# Fitting a nanobody to an acidic patch on a bacterial acetyltransferase

A helix-borne glutamate, met by several arginines of the starting nanobody, stood out in this site on a bacterial GNAT family N-acetyltransferase. More glutamates lay around it, interspersed with arginines and small nonpolar patches.

The target sequence: MSIRPARDGEAGFLSDLALRSKAHWGYDAEFLAACREELSLSGPELAGRRTAVAERDGRIVGFTTLEGEPPQGVLGMMFVDPDAIGQGVGRLLFTHVVETARALGFTRFTIDADPNAEPFYEAMGGVPAGRVPSGSIPGRTLTRYLRTIPE

The starting nanobody: QVQLVESGGGLVQAGGSLKVSCAASGREFSRFFMAWFRQAPGKEREFVSGIGRRGITYYADSVKGRFTISRDNTKNTVSLQMDSLKPEDTAVYYCAAFWGSSNNVALLSLYSYWGQGTQVTVSS

The predicted pose of the binder on its target:
Amino acid sequence: MSIRPARDGEAGFLSDLALRSKAHWGYDAEFLAACREELSLSGPELAGRRTAVAERDGRIVGFTTLEGEPPQGVLGMMFVDPDAIGQGVGRLLFTHVVETARALGFTRFTIDADPNAEPFYEAMGGVPAGRVPSGSIPGRTLTRYLRTIPE
Amino acid sequence: QVQLVESGGGLVQAGGSLKVSCAASGREFSRFFMAWFRQAPGKEREFVSGIGRRGITYYADSVKGRFTISRDNTKNTVSLQMDSLKPEDTAVYYCAAFWGSSNNVALLSLYSYWGQGTQVTVSS
Repeated sequence: MSIRPARDGEAGFLSDLALRSKAHWGYDAEFLAACREELSLSGPELAGRRTAVAERDGRIVGFTTLEGEPPQGVLGMMFVDPDAIGQGVGRLLFTHVVETARALGFTRFTIDADPNAEPFYEAMGGVPAGRVPSGSIPGRTLTRYLRTIPE
Repeated sequence: QVQLVESGGGLVQAGGSLKVSCAASGREFSRFFMAWFRQAPGKEREFVSGIGRRGITYYADSVKGRFTISRDNTKNTVSLQMDSLKPEDTAVYYCAAFWGSSNNVALLSLYSYWGQGTQVTVSS
């Protein structure tokens, strides 16, 4: 399994993967419709958000973003194909974000975590740093995690 | 690939109003998160207001109720209507943008694209 930059033509596929991954956690159609615009990606956007994909046997099984400029960034998206959950894809992608952040001179990044992903981000060394409003769902809040990048 | 140019700054009396605008060049303006920051002499650049691609607006506490942000995706512009201006609002106002949907919109380092700024001066 390997990590590579997303290709310009993959935005539609990655948008669908994000929606399928979100749907896996039991969110209903109304909730998913409210998130659809937030989860959609365009080709030019992929490079601007430093989008990386995880591949296994020529198949994309997950992706993530690292957004912003040093010294502080944002892990904006992390999604794993439902068919690949529990196979270490998320850990591989997160490790890639940390290594990319270090190489680019980031000292930290934040994650505004879906409740279902809180145990994962805590296991990956994220520390709770408050609650923030959801960008897509009125009245919903998310836990913000902070991940520091040691030199 | 993206250039941002502010306009509409000037001198205004306390209690007055002013509108600043930002013209964006480049493709897919409608997919940016757009924001205004400001910087007074001797101070750090601070978040003022932002507007996402779905039109959801954000305001710093110090400007809530006085400032209104809007965007026009057909003209590729974002505007800030500033009412009830105070001398403390005196600053260079910067237009900024990033790709994405983060709610950490006050984080300066999130923004990859910046304008050169426009001066707003509020006399007492």

Residues are numbered sequentially along each chain, not by an antibody scheme, which makes that glutamate Glu37. The nanobody's first two binding loops, CDR1 and CDR2, formed salt bridges with it and with Glu45, while CDR3 reached across to the target's Glu67, Glu69 and Val74.

Each mutant was compared with the baseline, the best design up to that point. All structures and binding changes were computed predictions, not measurements.

## 1. Arginine 53 to aspartate, tyrosine 111 to asparagine

The predicted outcome for target engagement was a large loss. The binder's Arg53 had formed salt bridges with Glu37 and Glu45 and hydrogen bonds to the target backbone, while Tyr111 only grazed Glu69. The mutant could not be placed reliably. An aspartate among glutamates would plausibly be repelled, though position 111 may also have mattered.

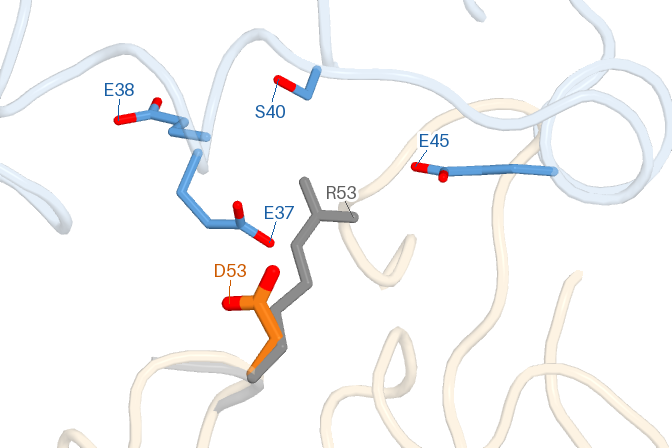
Arginine 53 to aspartate, overlaid on the baseline pose, with the old side chain gray, the new one orange, and target Glu37, Glu38, Ser40 and Glu45 blue. Dashes in these pictures mark polar contacts in a single prediction; the text goes by what most predictions agree on, which may be fewer bonds.

## 2. Serine 101 to phenylalanine, asparagine 104 to proline

This mutant was classed as strongly reducing predicted affinity. The binder's Ser101 had lightly touched Glu38 and Arg49, and its Asn104 had hydrogen-bonded to Thr110 and Arg144. No trustworthy complex emerged. Proline lacks asparagine's polar side chain and restricts the backbone, which may have disturbed CDR3.

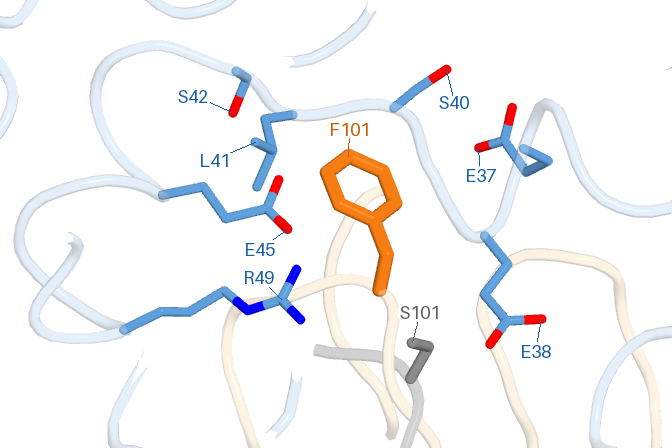
Serine 101 to phenylalanine, overlaid on the baseline pose near target Glu38, Glu45 and Arg49.

## 3. Arginine 54 to lysine, serine 112 to asparagine

What followed for modelled binding was essentially no net effect. Lys54 still lay against the target's Glu37 and added a hydrogen bond to the Ala34 backbone, while Asn112 gave up serine's bond to Glu69. Gain and loss may have cancelled, and neither substitution was kept.

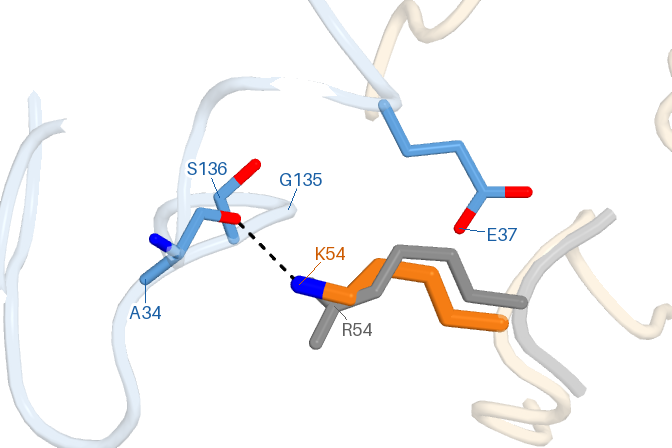
Arginine 54 to lysine, with target Ala34 and Glu37.

## 4. Serine 109 to threonine, leucine 110 to tyrosine

These substitutions badly hurt predicted binding. The binder's Ser109 had hydrogen-bonded to the backbone of Glu69 and Gln72, and its Leu110 had rested on Glu67 and Val74. The mutant's position was uncertain, but both replacements were bulkier and may have crowded a close fit.

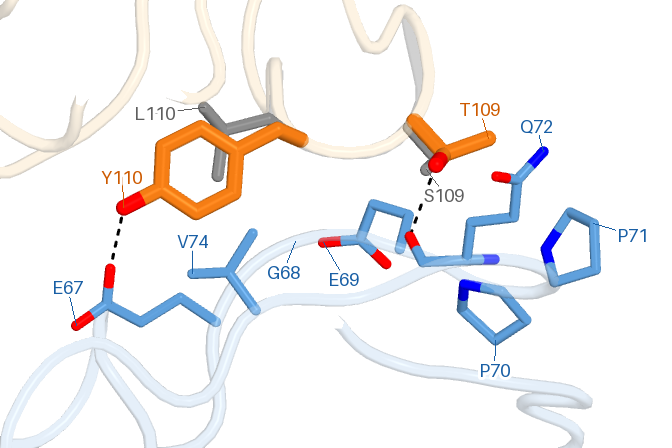
Serine 109 to threonine and leucine 110 to tyrosine, with target Glu67, Glu69, Gln72 and Val74.

## 5. Glycine 52 to arginine, serine 101 to phenylalanine

The computed result was an improvement in binding. Gly52 had made no lasting contact, whereas Arg52 lay against the target's Glu37. Phe101 settled onto Glu38, Gly135 and Ser136. The binder's Asn103 also switched its hydrogen bond from Pro133 to Asp112. Added positive charge, broader packing or both may have helped. This mutant became the baseline.

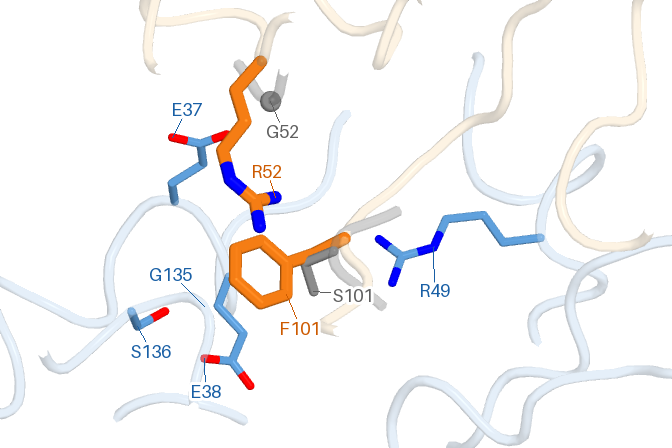
Glycine 52 to arginine and serine 101 to phenylalanine, with target Glu37, Glu38, Gly135 and Ser136.

## 6. Leucine 107 to isoleucine, tyrosine 111 to phenylalanine

The prediction marked this pair as sharply affinity-reducing. Before and after, position 107 only brushed the target's Gln72, and position 111 its Glu69. Elsewhere, the binder's Phe101 lost its packing against Ser136, while Leu110 gained some against Val74. Such small shifts did not explain the drop.

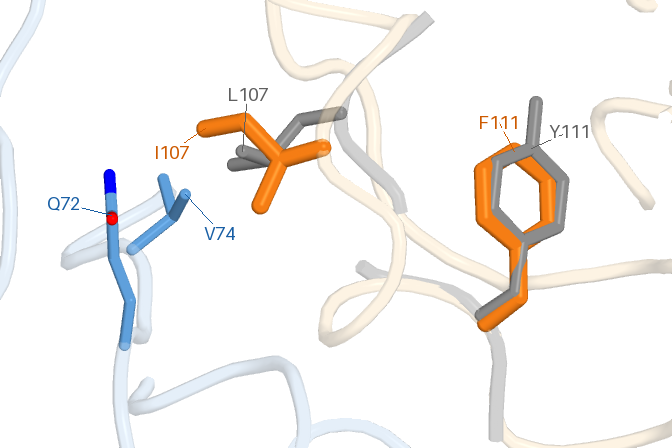
Leucine 107 to isoleucine and tyrosine 111 to phenylalanine, with target Gln72 and Val74.

## 7. Arginine 31 to lysine, phenylalanine 101 to leucine

With these changes came weaker predicted binding. Lys31 kept a hydrogen bond to the target's Ser40 backbone but lost arginine's bond to Ser42 and salt bridge with Glu45. Leu101 held Glu38 but not Gly135 or Ser136. Either loss could have mattered. Lysine preserves charge, but lacks the broad, forked tip that lets arginine span several partners.

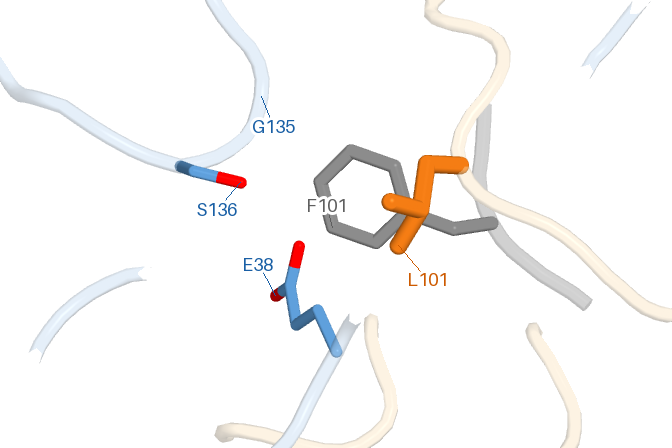
Phenylalanine 101 to leucine, with target Glu38, Gly135 and Ser136.

## 8. Arginine 53 to valine, glycine 100 to isoleucine

This pair severely hurt modelled binding. Val53 scarcely reached the target's Glu37, losing arginine's packing and its hydrogen bond to the backbone. Ile100 gained contact with Arg49 and Glu67, but the binder's Glu28, Arg31 and Arg52 all lost packing. A shorter residue at 53 or new bulk at 100 may have loosened the neighbouring loops.

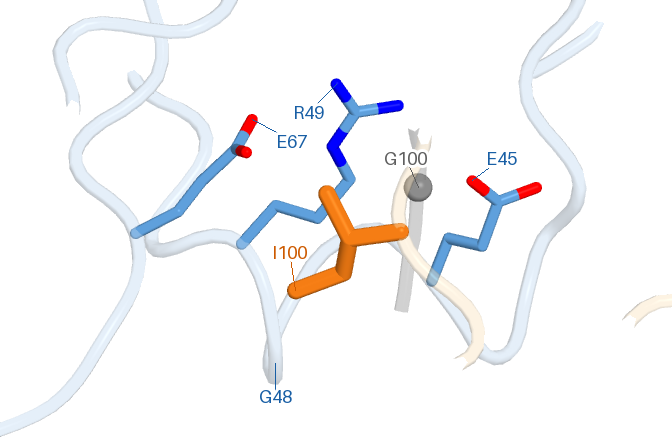
Glycine 100 to isoleucine, with target Arg49 and Glu67.

## 9. Tryptophan 99 to asparagine, phenylalanine 101 to glutamine

The expected effect on engagement was a steep loss. The binder's Trp99 had covered Pro44, Glu45, Gly48 and Arg49 along a target helix. With both rings replaced by amides, no dependable binding mode was found. Smaller polar groups probably could not supply the same broad packing surface.

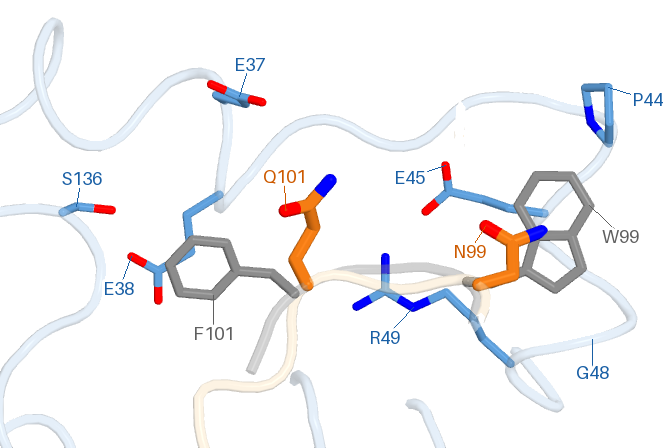
Tryptophan 99 to asparagine and phenylalanine 101 to glutamine, with target Glu38, Pro44, Glu45, Gly48 and Arg49.

## 10. Tyrosine 111 to lysine, serine 112 to aspartate

This mutant rated far lower in predicted affinity. The binder's Ser112 had hydrogen-bonded to Glu69, which Tyr111 merely skimmed. The new complex was too uncertain to read. Asp112 may have repelled Glu69, or Tyr111 may have been supporting the loop's shape.

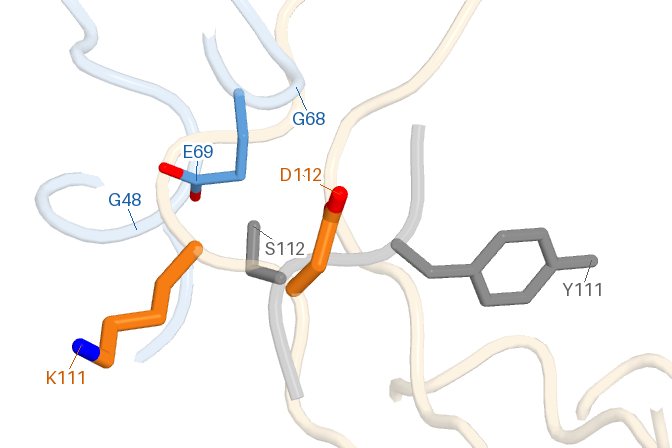
Tyrosine 111 to lysine and serine 112 to aspartate, overlaid on the baseline pose near target Gly48, Gly68 and Glu69.

## 11. Arginine 54 to leucine, phenylalanine 101 to tyrosine

What followed was enhanced binding in the model. Leu54 leaned on the target's Glu37 as arginine had, suggesting that charge was dispensable at 54. Tyr101 kept Glu38 and Gly135 but released Ser136. The binder's Arg53 gained a salt bridge with Glu37, although Arg52 lost its packing there. Neither substitution could be credited alone, and both entered the baseline.

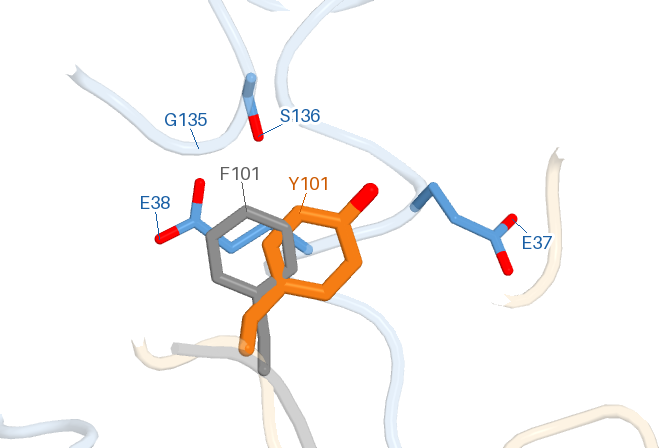
Phenylalanine 101 to tyrosine, with target Glu37, Glu38, Gly135 and Ser136.

## 12. Phenylalanine 98 to arginine, asparagine 103 to glycine

These substitutions helped predicted binding. Phe98 had lacked a steady target partner, but Arg98 formed a salt bridge with Glu67. Gly103 surrendered asparagine's hydrogen bond to the Pro133 backbone. The binder's Arg52 gained a salt bridge with Glu37 and a bond to the Gly135 backbone, while CDR1 lost some polar contacts. The new charge pairs plausibly outweighed those losses, and the mutant became the baseline.

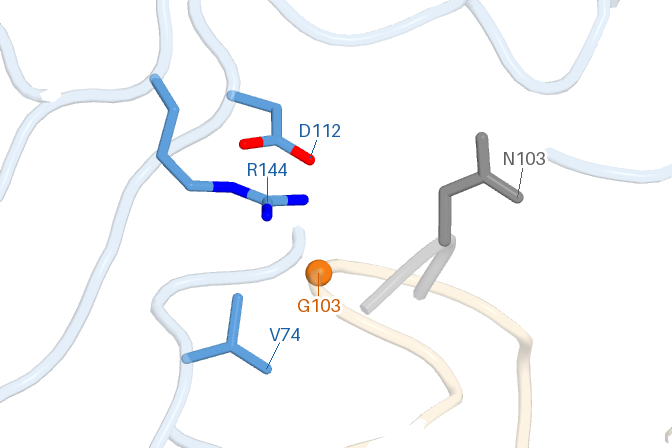
Asparagine 103 to glycine, with the old binder overlaid on the new pose near target Val74, Asp112 and Arg144.

## 13. Arginine 53 to asparagine, glycine 100 to serine

The outcome for computed binding was a large decline. Asn53 hydrogen-bonded to the target's Glu37 and Ser100 to Glu67, but the salt bridge from the binder's Arg98 disappeared, and Arg52 and Tyr101 lost packing against Glu37. Neutral hydrogen bonds were perhaps poor substitutes for positive charge beside these glutamates.

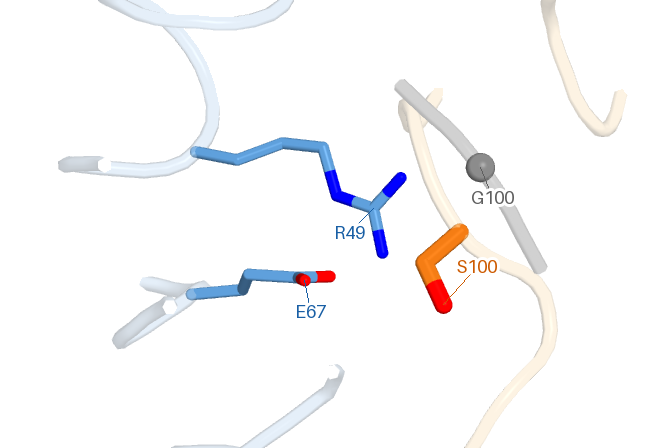
Glycine 100 to serine, with target Arg49 and Glu67.

## 14. Tyrosine 58 to arginine, serine 102 to leucine

The model classed this mutant as affinity-reducing. Tyr58 had grazed the target's Gly135, whereas Arg58 found no consistent partner. Leu102 traded serine's hydrogen bond to Arg49 and contact with Val74 for packing against Gly76. That may have been a poor exchange, which an unpaired positive charge did not offset.

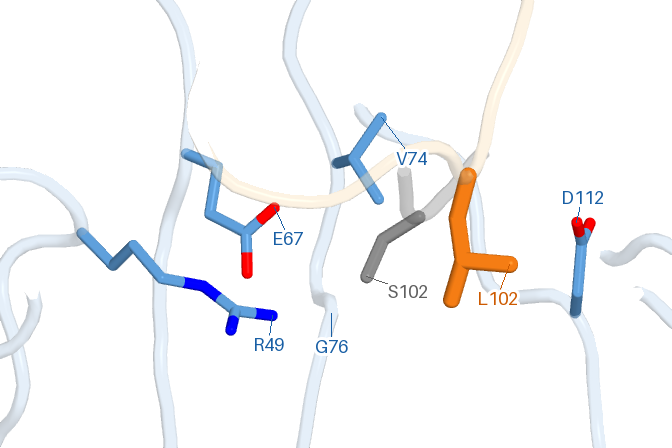
Serine 102 to leucine, with target Arg49, Val74 and Gly76.

## 15. Tryptophan 99 to tyrosine, tyrosine 101 to alanine

After these changes, predicted binding stayed about the same. Tyr99 covered most of tryptophan's patch on the target helix. Ala101 made no stable contact, and the binder's Arg52 let go of Glu37 and Gly135. New hydrogen bonds from CDR1 to the target's Ser40 and Ser42 may have compensated. The baseline was retained.

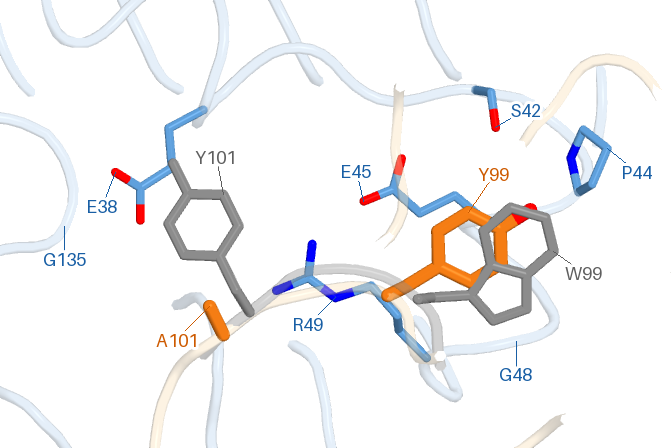
Tryptophan 99 to tyrosine and tyrosine 101 to alanine, with target Glu38, Pro44, Glu45 and Arg49.

## What this target wants from a binder

The best design was mutant 12, predicted to bind far better than the start. It carried Arg52, Leu54, Arg98, Tyr101 and Gly103.

Its sequence: QVQLVESGGGLVQAGGSLKVSCAASGREFSRFFMAWFRQAPGKEREFVSGIRRLGITYYADSVKGRFTISRDNTKNTVSLQMDSLKPEDTAVYYCAARWGYSGNVALLSLYSYWGQGTQVTVSS

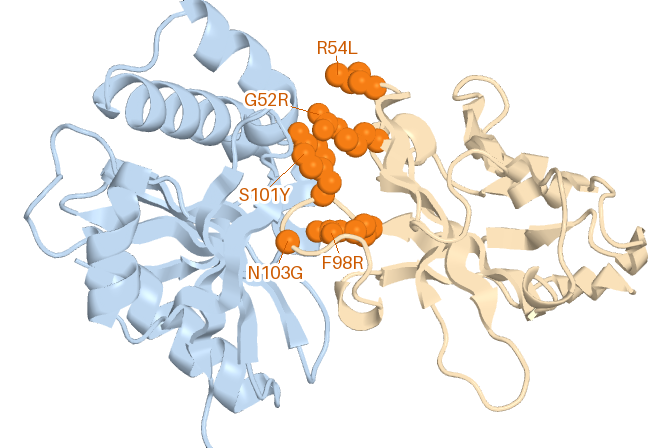
The final complex, with the target pale blue, the binder pale orange, and side chains that differ from the start as orange spheres.

Because substitutions came in pairs, lessons about single positions remain inferences. The predictions favored binder arginines within reach of target glutamates: 52 and 53 at Glu37, and 98 at Glu67. Leucine's packing sufficed at 54.

They also favored an aromatic ring at binder position 99, against the helix from Pro44 to Arg49. A ring at 101 accompanied improvements, but alanine was tolerated there alongside Tyr99. Other binder residues worth keeping were Arg31 at the target's Ser42, Ser102 at Arg49, Ser109 along the Glu69 and Gln72 backbone, and Leu110 on Val74.

The predictions argued against replacing the binder's Arg53 or Tyr111, or enlarging Gly100: every mutant that did so fared far worse. Tyr111 hardly met the target, so a sparse contact was no assurance that a residue could safely be changed.